The target is a DUF3303 domain-containing protein from a Thermoplasmata archaeon: MSTMRVVIILFRLPKGSSNAEHQEFRRKFYGRDTSTWGGKYRYRLHGLLDEIPHMRFLSGAIMVKKEHLQMVEDLLQRFSAEYIWREVKPWDEDLQALSVSPE

The starting binder is a nanobody of 122 residues: QVQLVESGGGSVQPGESLRLSCQASGRLSFAGSVAWYRQAPGKQRELVARITSDGDTKYGDSAWGRFTISRDNTRNTVYLQMTSLNVEDTAVYYCNGLVRYSSSSGYVRNYWGRGTQVTVSS

The predicted pose of the binder on its target:
């Protein structure tokens, strides 16, 4: 009996969202790499996905544990994003990828 | 099929008040932010007010100090109380909101209402 439950989430911002809204969403959701001192130091500004195990298939399509679904929904709803989700039967590769905790 | 229904528009004189309502259709519920927009003839659509599911509000420049957005989650309704109306407030007012079917948490969509006309003239 498997105890890990997994969901796929497909999402997009509403039609007509501005470039600024898209950039803010991307930063909050996906995070971004950045640098200081003219590129001498590189580091990551964390987004939501940096804080949870996930698989990202393409822009707007991710797989996460069911236990993290509410966290994703909260951010999507804050940005008025349209989305669907479905619980899916994970394959071994999915289970392995989702078992690694981010640090 | 209409998912968001605006009501409360009409013709009024300058200085009067109107209260607009936006209701999610029967089996839908608001899942996030709800906003009022307006569009006057020949102008771009502009934000009037937004309210989050937590009740936080944001107002567009044209509404500051005169309009109040509120929501009643038990009635699935969002209101825009408009006071001190003037001719420049004449427009079609649109509700935009994120909704879900009450029986399906796995499907959330953003909809626009059809709009309600507000006319302010002496």

The site centres on a target strand, E82 to R86, and the helix and loop before it, which carry E73, Q77, R78, S80 and A81. The nanobody's CDR3 loop lies along that strand, backbone to backbone. Numbering is sequential along each chain and follows no antibody scheme.

All structures here are computed, so every effect on binding is a prediction rather than a measurement. Each round mutates the reference, the best design so far, and its mutations are kept only if they improve on it.

Round 1 makes R100S and S105I in CDR3. R100 forms a salt bridge with target E73, and S105 has a backbone hydrogen bond to target W85. Would you expect a stronger or weaker binder?

Prediction: Weaker. The variant has no reliable placement on the target. Serine cannot replace the salt bridge, which may matter, but the two mutations cannot be separated.

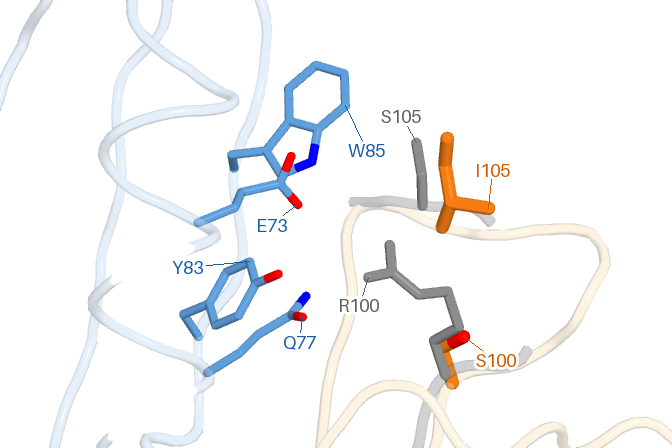
R100S and S105I near target E73, Q77, Y83 and W85, with old side chains gray, new ones orange and target residues blue. Only one of the repeated predictions is pictured each time, with dashes for its possible hydrogen bonds; some don't hold up in repeat predictions, and the text doesn't count them.

Round 2 makes S105T and G106L. Both original residues hydrogen-bond to target W85, G106 backbone to backbone, and G106 also bonds to target R86. How would you characterise the predicted outcome?

Prediction: Impaired binding. The new contacts are uncertain. Glycine may allow a backbone shape or a close approach that leucine does not.

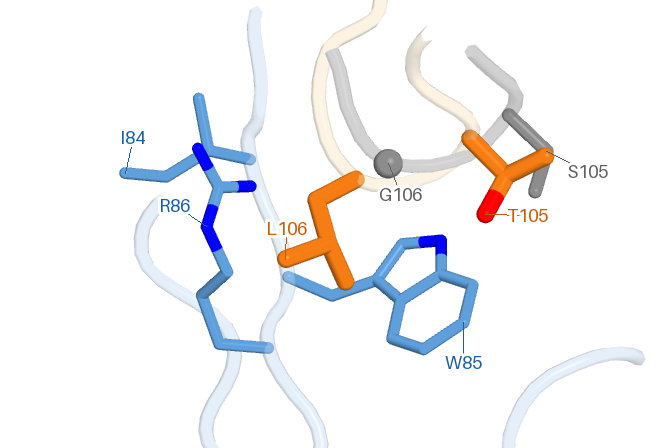
S105T and G106L, overlaid on the reference pose, with target I84, W85 and R86.

Round 3 makes R109Y and N110S. R109 forms a salt bridge with target E82 but lies near the like-charged R12. N110 rests against target P14 and E82, with a backbone hydrogen bond to the latter. Would you expect this variant to at least match the reference?

Prediction: No, it falls short. No dependable complex emerges, possibly because both partners of E82 change at once.

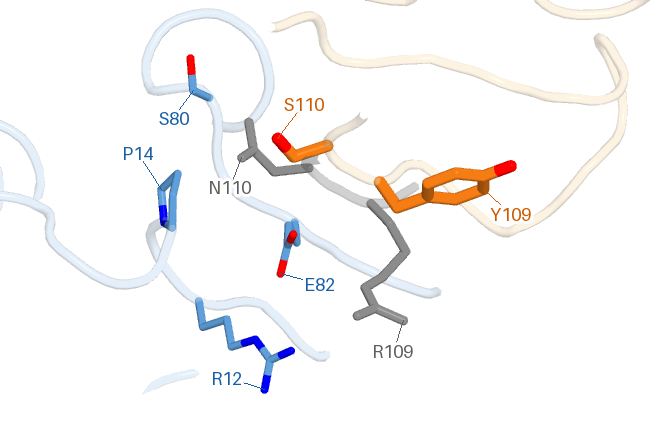
R109Y and N110S beside target R12, P14, S80 and E82.

Round 4 makes L98Q and V108S in CDR3. L98 lies against target Q77 and S80, while V108 touches target Y83 and pairs with its backbone. Does this weaken or strengthen predicted binding?

Prediction: Weakens. The binding arrangement is unresolved. Replacing two nonpolar side chains with polar ones plausibly costs packing.

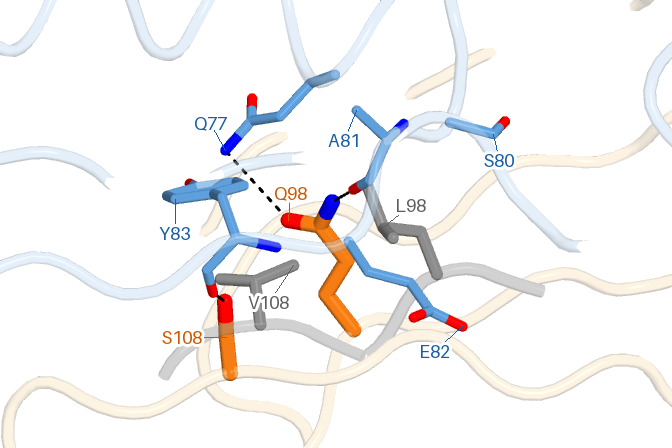
L98Q and V108S with target Q77 and S80 to Y83.

Round 5 makes L28I and A31S in CDR1. L28 has no consistent target contact, and A31 only grazes target Q77. Would you expect the result to bind more strongly or more weakly?

Prediction: More weakly. The variant cannot be placed with confidence, and the sparse original contacts do not explain the loss.

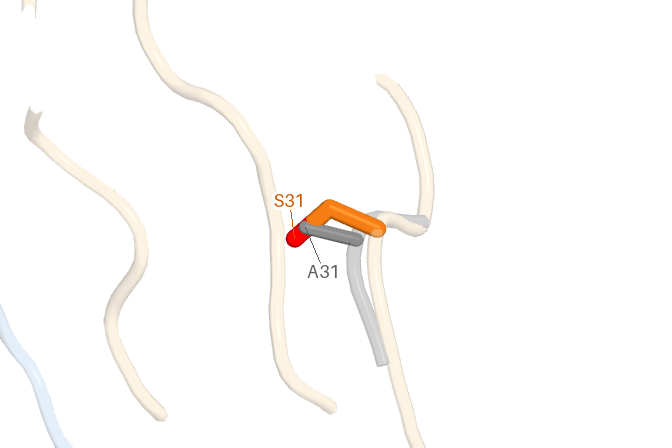
A31S overlaid on the reference pose, with no target residue close enough to draw.

Round 6 makes L98T and Y107I. L98 sits against target Q77 and S80, and Y107 against target I84. What happens to predicted binding?

Prediction: It improves, and this variant becomes the reference. T98 still touches S80 and now hydrogen-bonds to its backbone, while I107 keeps the contact with I84. Binder G106 loses its bond to target R86, and R109 its packing against target E82. Threonine's hydroxyl probably suits the exposed loop backbone, though Y107I may share the credit.

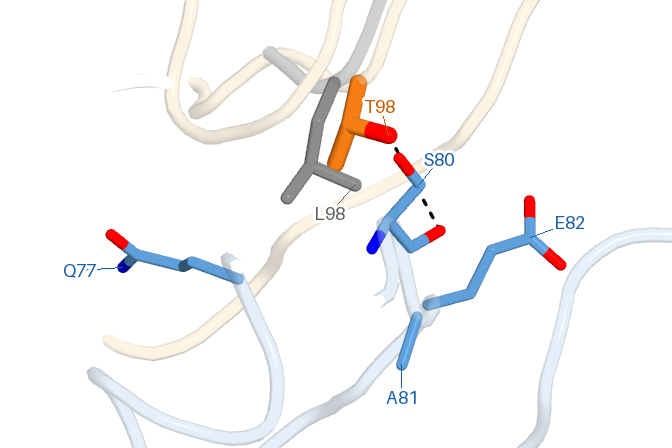
L98T beside target Q77, S80, A81 and E82.

Round 7 makes S105T and G106P. S105 now has a backbone hydrogen bond to target R86, and G106 pairs with the backbone of target W85. You need a binder at least as good as the reference: is this one expected to clear that bar?

Prediction: No, it falls far short. There is no trustworthy pose. Proline lacks an amide hydrogen and restricts the backbone, and either could disrupt strand pairing.

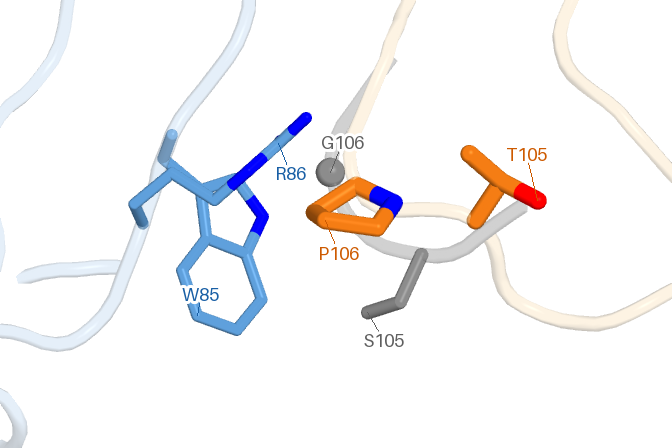
S105T and G106P near target W85 and R86.

Round 8 makes D54E in CDR2 and S105W in CDR3. D54 forms a salt bridge with target R78, and S105 has its backbone bond to target R86. Does predicted binding strengthen or weaken?

Prediction: It weakens. W105 keeps the backbone bond but adds no contact. E54 finds no lasting partner, and binder S33 loses a hydrogen bond to target S80. Keeping the charge at 54 seems insufficient when the reach changes.

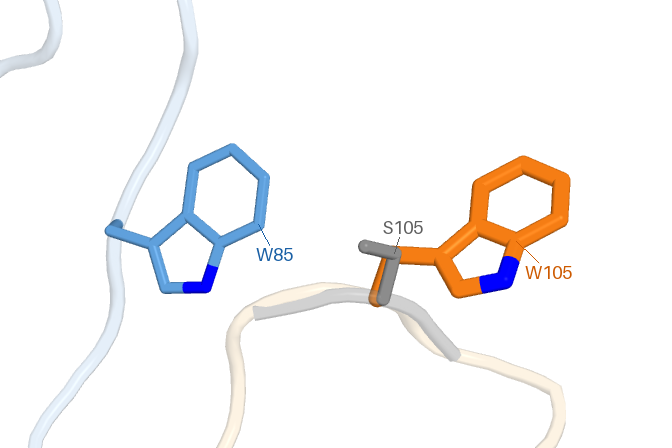
S105W beside target W85.

Round 9 makes G106S and R109D. G106 pairs with the backbone of target W85, and R109 forms a salt bridge with target E82. Is the expected result a stronger or weaker binder?

Prediction: Much weaker. Its position on the target is uncertain. Aspartate could repel E82, and even a small side chain at 106 may disturb the pairing.

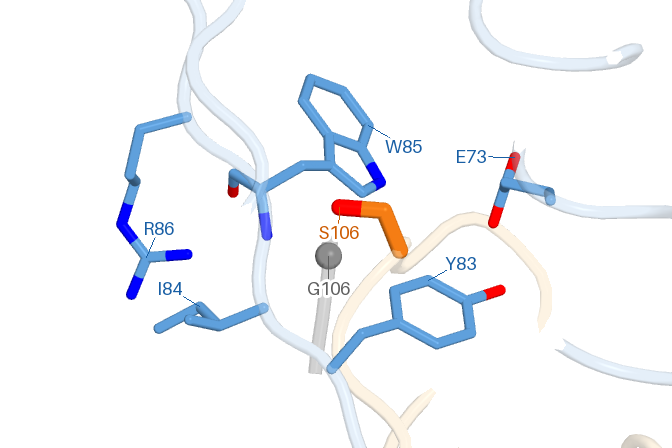
G106S overlaid on the reference pose, with target E73 and Y83 to R86.

Round 10 makes D54H and T98Q. D54 pairs with the charge of target R78, while T98 touches target S80 and bonds to its backbone. How would you describe the predicted effect?

Prediction: Impaired binding. H54 only brushes target Q70 and D74. Q98 lies against target Q77 and S80 and bonds to the A81 backbone. Binder A31 gains a backbone bond to Q77, but S33 loses its bond to S80. The gains apparently do not repay the losses, which include the salt bridge.

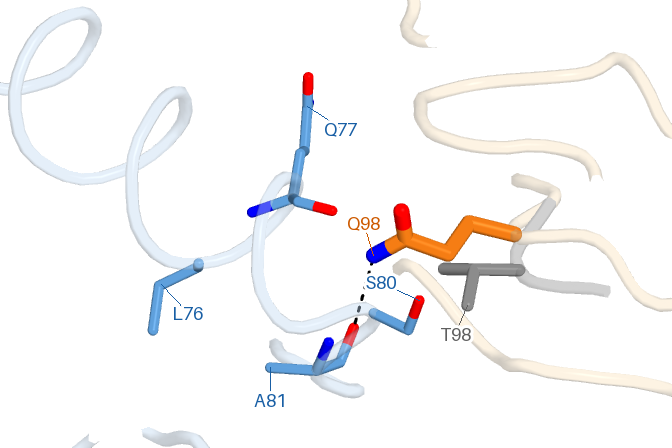
T98Q among target L76, Q77, S80 and A81.

Round 11 makes T52V in CDR2 and S105E in CDR3. T52 has no regular target contact, and S105 has a backbone bond to target R86. Would you expect binding at least as good as the reference's?

Prediction: Yes, and better, so both mutations are carried forward. E105 rests against target W85 and makes a backbone hydrogen bond to it. V52 has no consistent contact here, and T98 loses its bond to the target S80 backbone. Glutamate's methylene groups may supply useful packing against the ring, although T52V could also contribute.

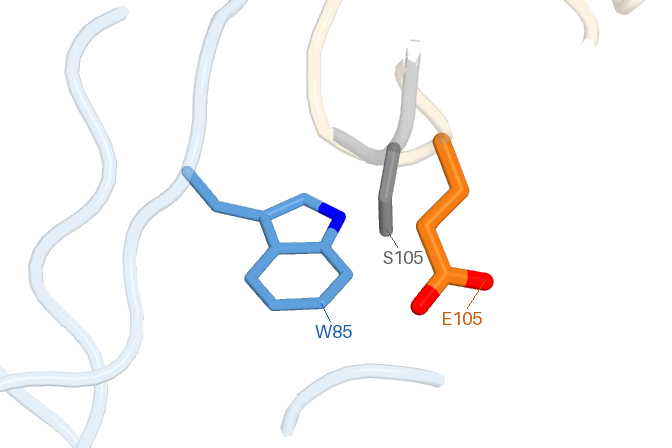
S105E beside target W85.

Round 12 makes A31L and V108W. A31 grazes target Q77, while V108 touches target Y83 and pairs with its backbone. Do these mutations weaken or strengthen predicted binding?

Prediction: They strengthen it, giving a new reference. W108 keeps the backbone pairing, packs against target Q77 and Y83, and hydrogen-bonds to E73 and Y83. Binder S33 gains packing and hydrogen bonds with Q77, while L31 has no steady partner. Binder R100 and R109 lose their salt bridges, and R109 is no longer close to target R12. The large indole, with its hydrogen-bond donor, probably helps by spanning helix and strand, though it is not tested alone.

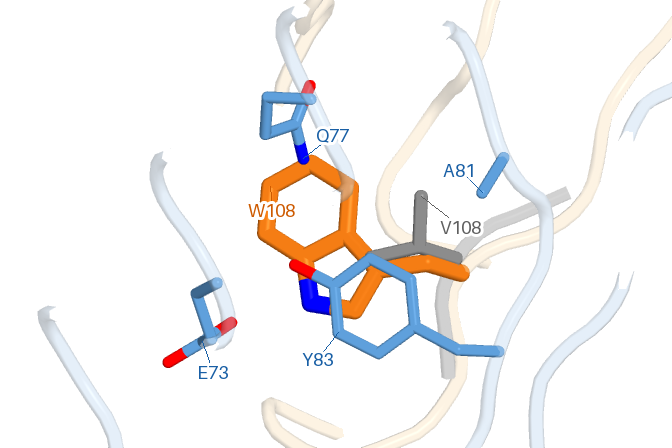
V108W among target E73, Q77, A81 and Y83.

Round 13 makes D54N and T98S. In this reference D54 only skims target R78, and T98 bonds to the backbones of target S80 and A81. Would you predict a stronger or weaker binder?

Prediction: Much weaker. N54 still skims R78, but S98 loses the hydrogen bonds and makes only glancing contact with target Q77, S80 and A81. Threonine's methyl group may hold the hydroxyl in position. The lost charge at 54 could also count.

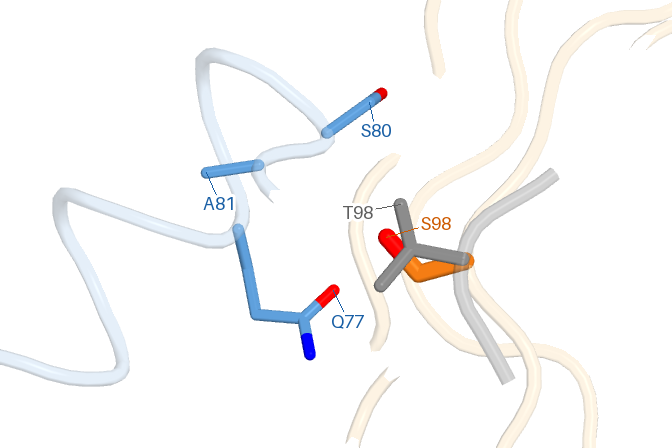
T98S near target Q77, S80 and A81.

Round 14 combines D56L in CDR2 with T98S. D56 lies against target R78 in a salt bridge, and T98 bonds to the target backbone at S80 and A81. How would you characterise predicted binding?

Prediction: Greatly impaired. L56 still touches R78 but cannot pair with its charge, and S98 bonds to target Q77 instead of the loop. Binder S33 gains packing against S80, while E105 loses its hold on target W85. Serine again misses threonine's bonds, which suggests a shared cause with the previous round.

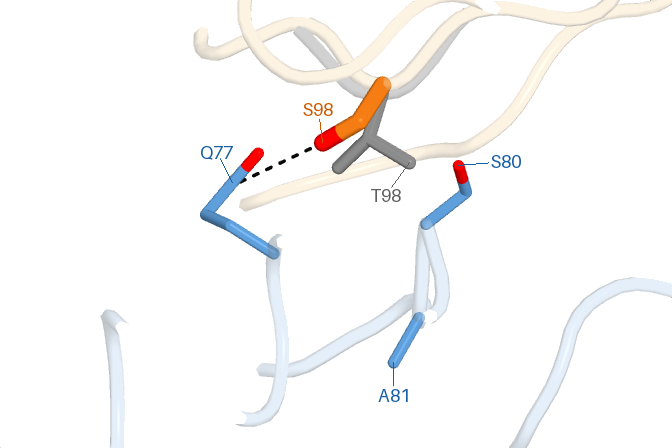
T98S with target Q77, S80 and A81.

Round 15 makes T98P and I107M. T98 bonds to the backbones of target S80 and A81, and I107 rests on target I84. Is this variant expected to reach the reference's standard?

Prediction: No, it misses by a wide margin. No convincing pose is found. Proline has no hydroxyl for those bonds and may distort the base of CDR3, while methionine's part is unknown.

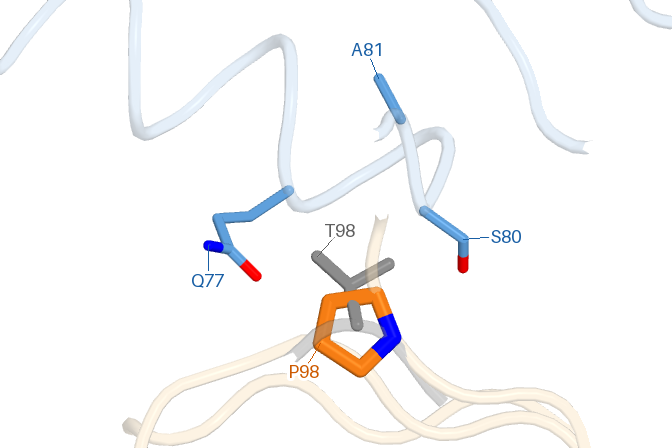
T98P overlaid on the reference pose, with target Q77, S80 and A81.

Round 16 makes S33R in CDR1 and G106T in CDR3. S33 sits against target Q77 and hydrogen-bonds to it and to S80. G106 bonds through its backbone to target W85 and R86. Does the pair weaken or strengthen predicted binding?

Prediction: It weakens it sharply. The new contacts cannot be assigned. Arginine is probably too large for serine's place, and a branched residue at 106 may strain the pairing.

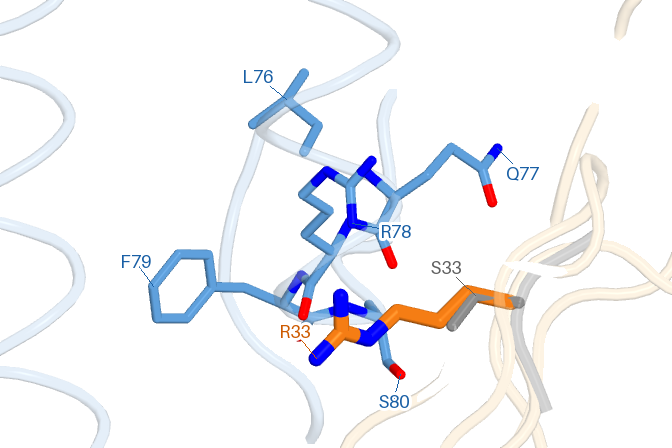
S33R overlaid on the reference pose, with target L76 to S80.

Round 17 makes S33Y and N96W. S33 bonds to target Q77 and S80, and N96, at the start of CDR3, lightly touches target P14 and S80. Would you expect stronger or weaker binding?

Prediction: Far weaker. The variant has no well-defined placement. Two bulky rings may crowd the target loop around S80.

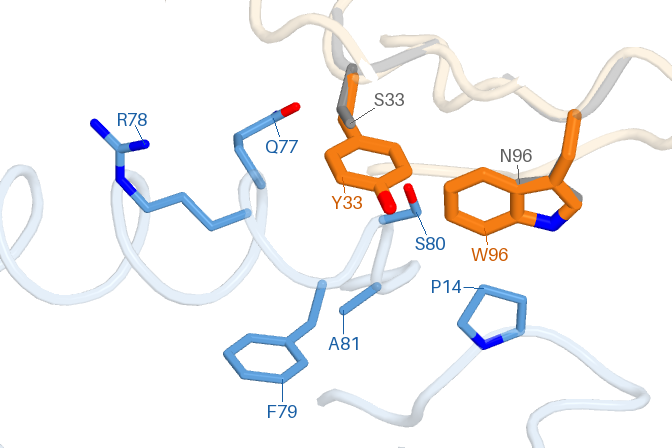
S33Y and N96W overlaid on the reference pose, with target P14 and Q77 to A81.

Round 18 makes E105D and R109H. E105 has packing and a backbone bond with target W85, while R109 now scarcely reaches target E82. What is the predicted binding outcome?

Prediction: Severely impaired binding. D105 leaves W85 and makes a backbone bond to target R86, and H109 remains marginal at E82. Binder T98 trades its bonds to the target S80 and A81 backbones for one to Q77. Aspartate may be too short to pack as glutamate does, though R109H could share the blame.

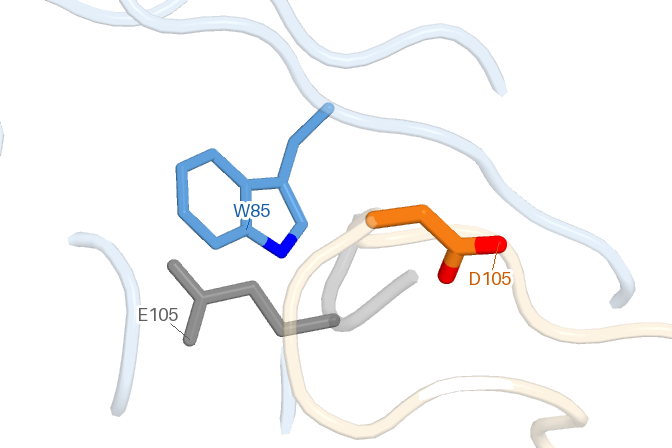
E105D beside target W85.

Round 19 makes G32N in CDR1 and G106E in CDR3. G32 just brushes target Q77, and G106 has backbone bonds to target W85 and R86. Would you expect this variant to equal or beat the reference?

Prediction: No, it falls well below. Its pose is too uncertain to read contacts from. Losing either glycine could rule out a backbone shape that the loops need.

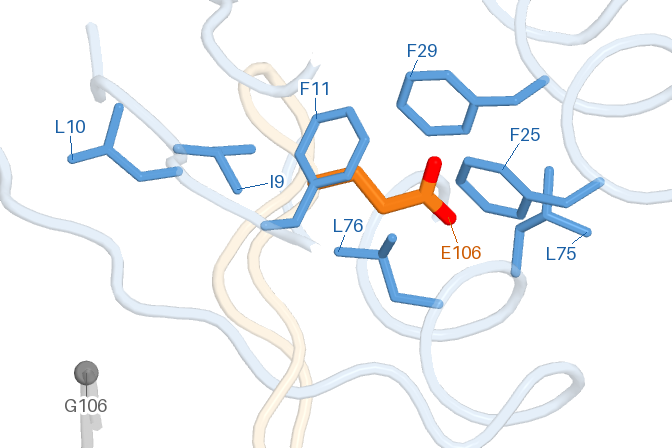
G106E overlaid on the reference pose, with target I9, L10, F11, F25, F29, L75 and L76.

The best design overall comes from round 12. It carries A31L, T52V, L98T, S105E, Y107I and V108W, has a confidently modelled interface, and is predicted to bind far better than the start.

Its sequence is: QVQLVESGGGSVQPGESLRLSCQASGRLSFLGSVAWYRQAPGKQRELVARIVSDGDTKYGDSAWGRFTISRDNTRNTVYLQMTSLNVEDTAVYYCNGTVRYSSSEGIWRNYWGRGTQVTVSS

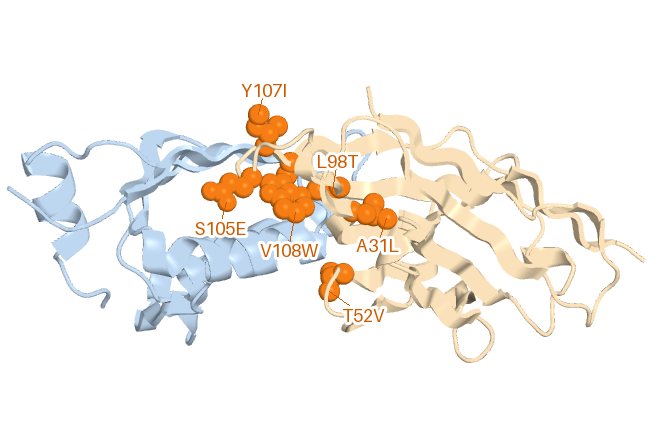
The whole final complex, with the target pale blue, the binder pale orange and side chains that differ from the start as orange spheres.

Against this target, the predictions favor a CDR3 that pairs with the strand, through binder G106 at target W85 and binder W108 at target Y83. Along that stretch they favor glutamate at 105 to lie against W85, a nonpolar side chain at 107 for I84, and tryptophan at 108 to reach E73 and Q77 on the helix. Binder N110 continues the contact at target P14, S80 and E82.

Around target Q77 to A81, they favor small hydroxyl-bearing side chains: serine at binder position 33 and threonine at 98. Target R78 is met by R50, V52 and D56 of CDR2, with the aspartate supplying a salt bridge. Further polar contacts join binder K58 to target E24, and framework Y37 and W112 to target E21 and the K15 backbone, respectively.

The predictions disfavor replacing G106, adding bulk at 33, putting serine, glutamine or proline at 98, shortening E105, and changing the aspartates at 54 and 56. Every round changes two residues, so each preference is an inference, best supported where it recurs, as it does for glycine at 106 and threonine at 98.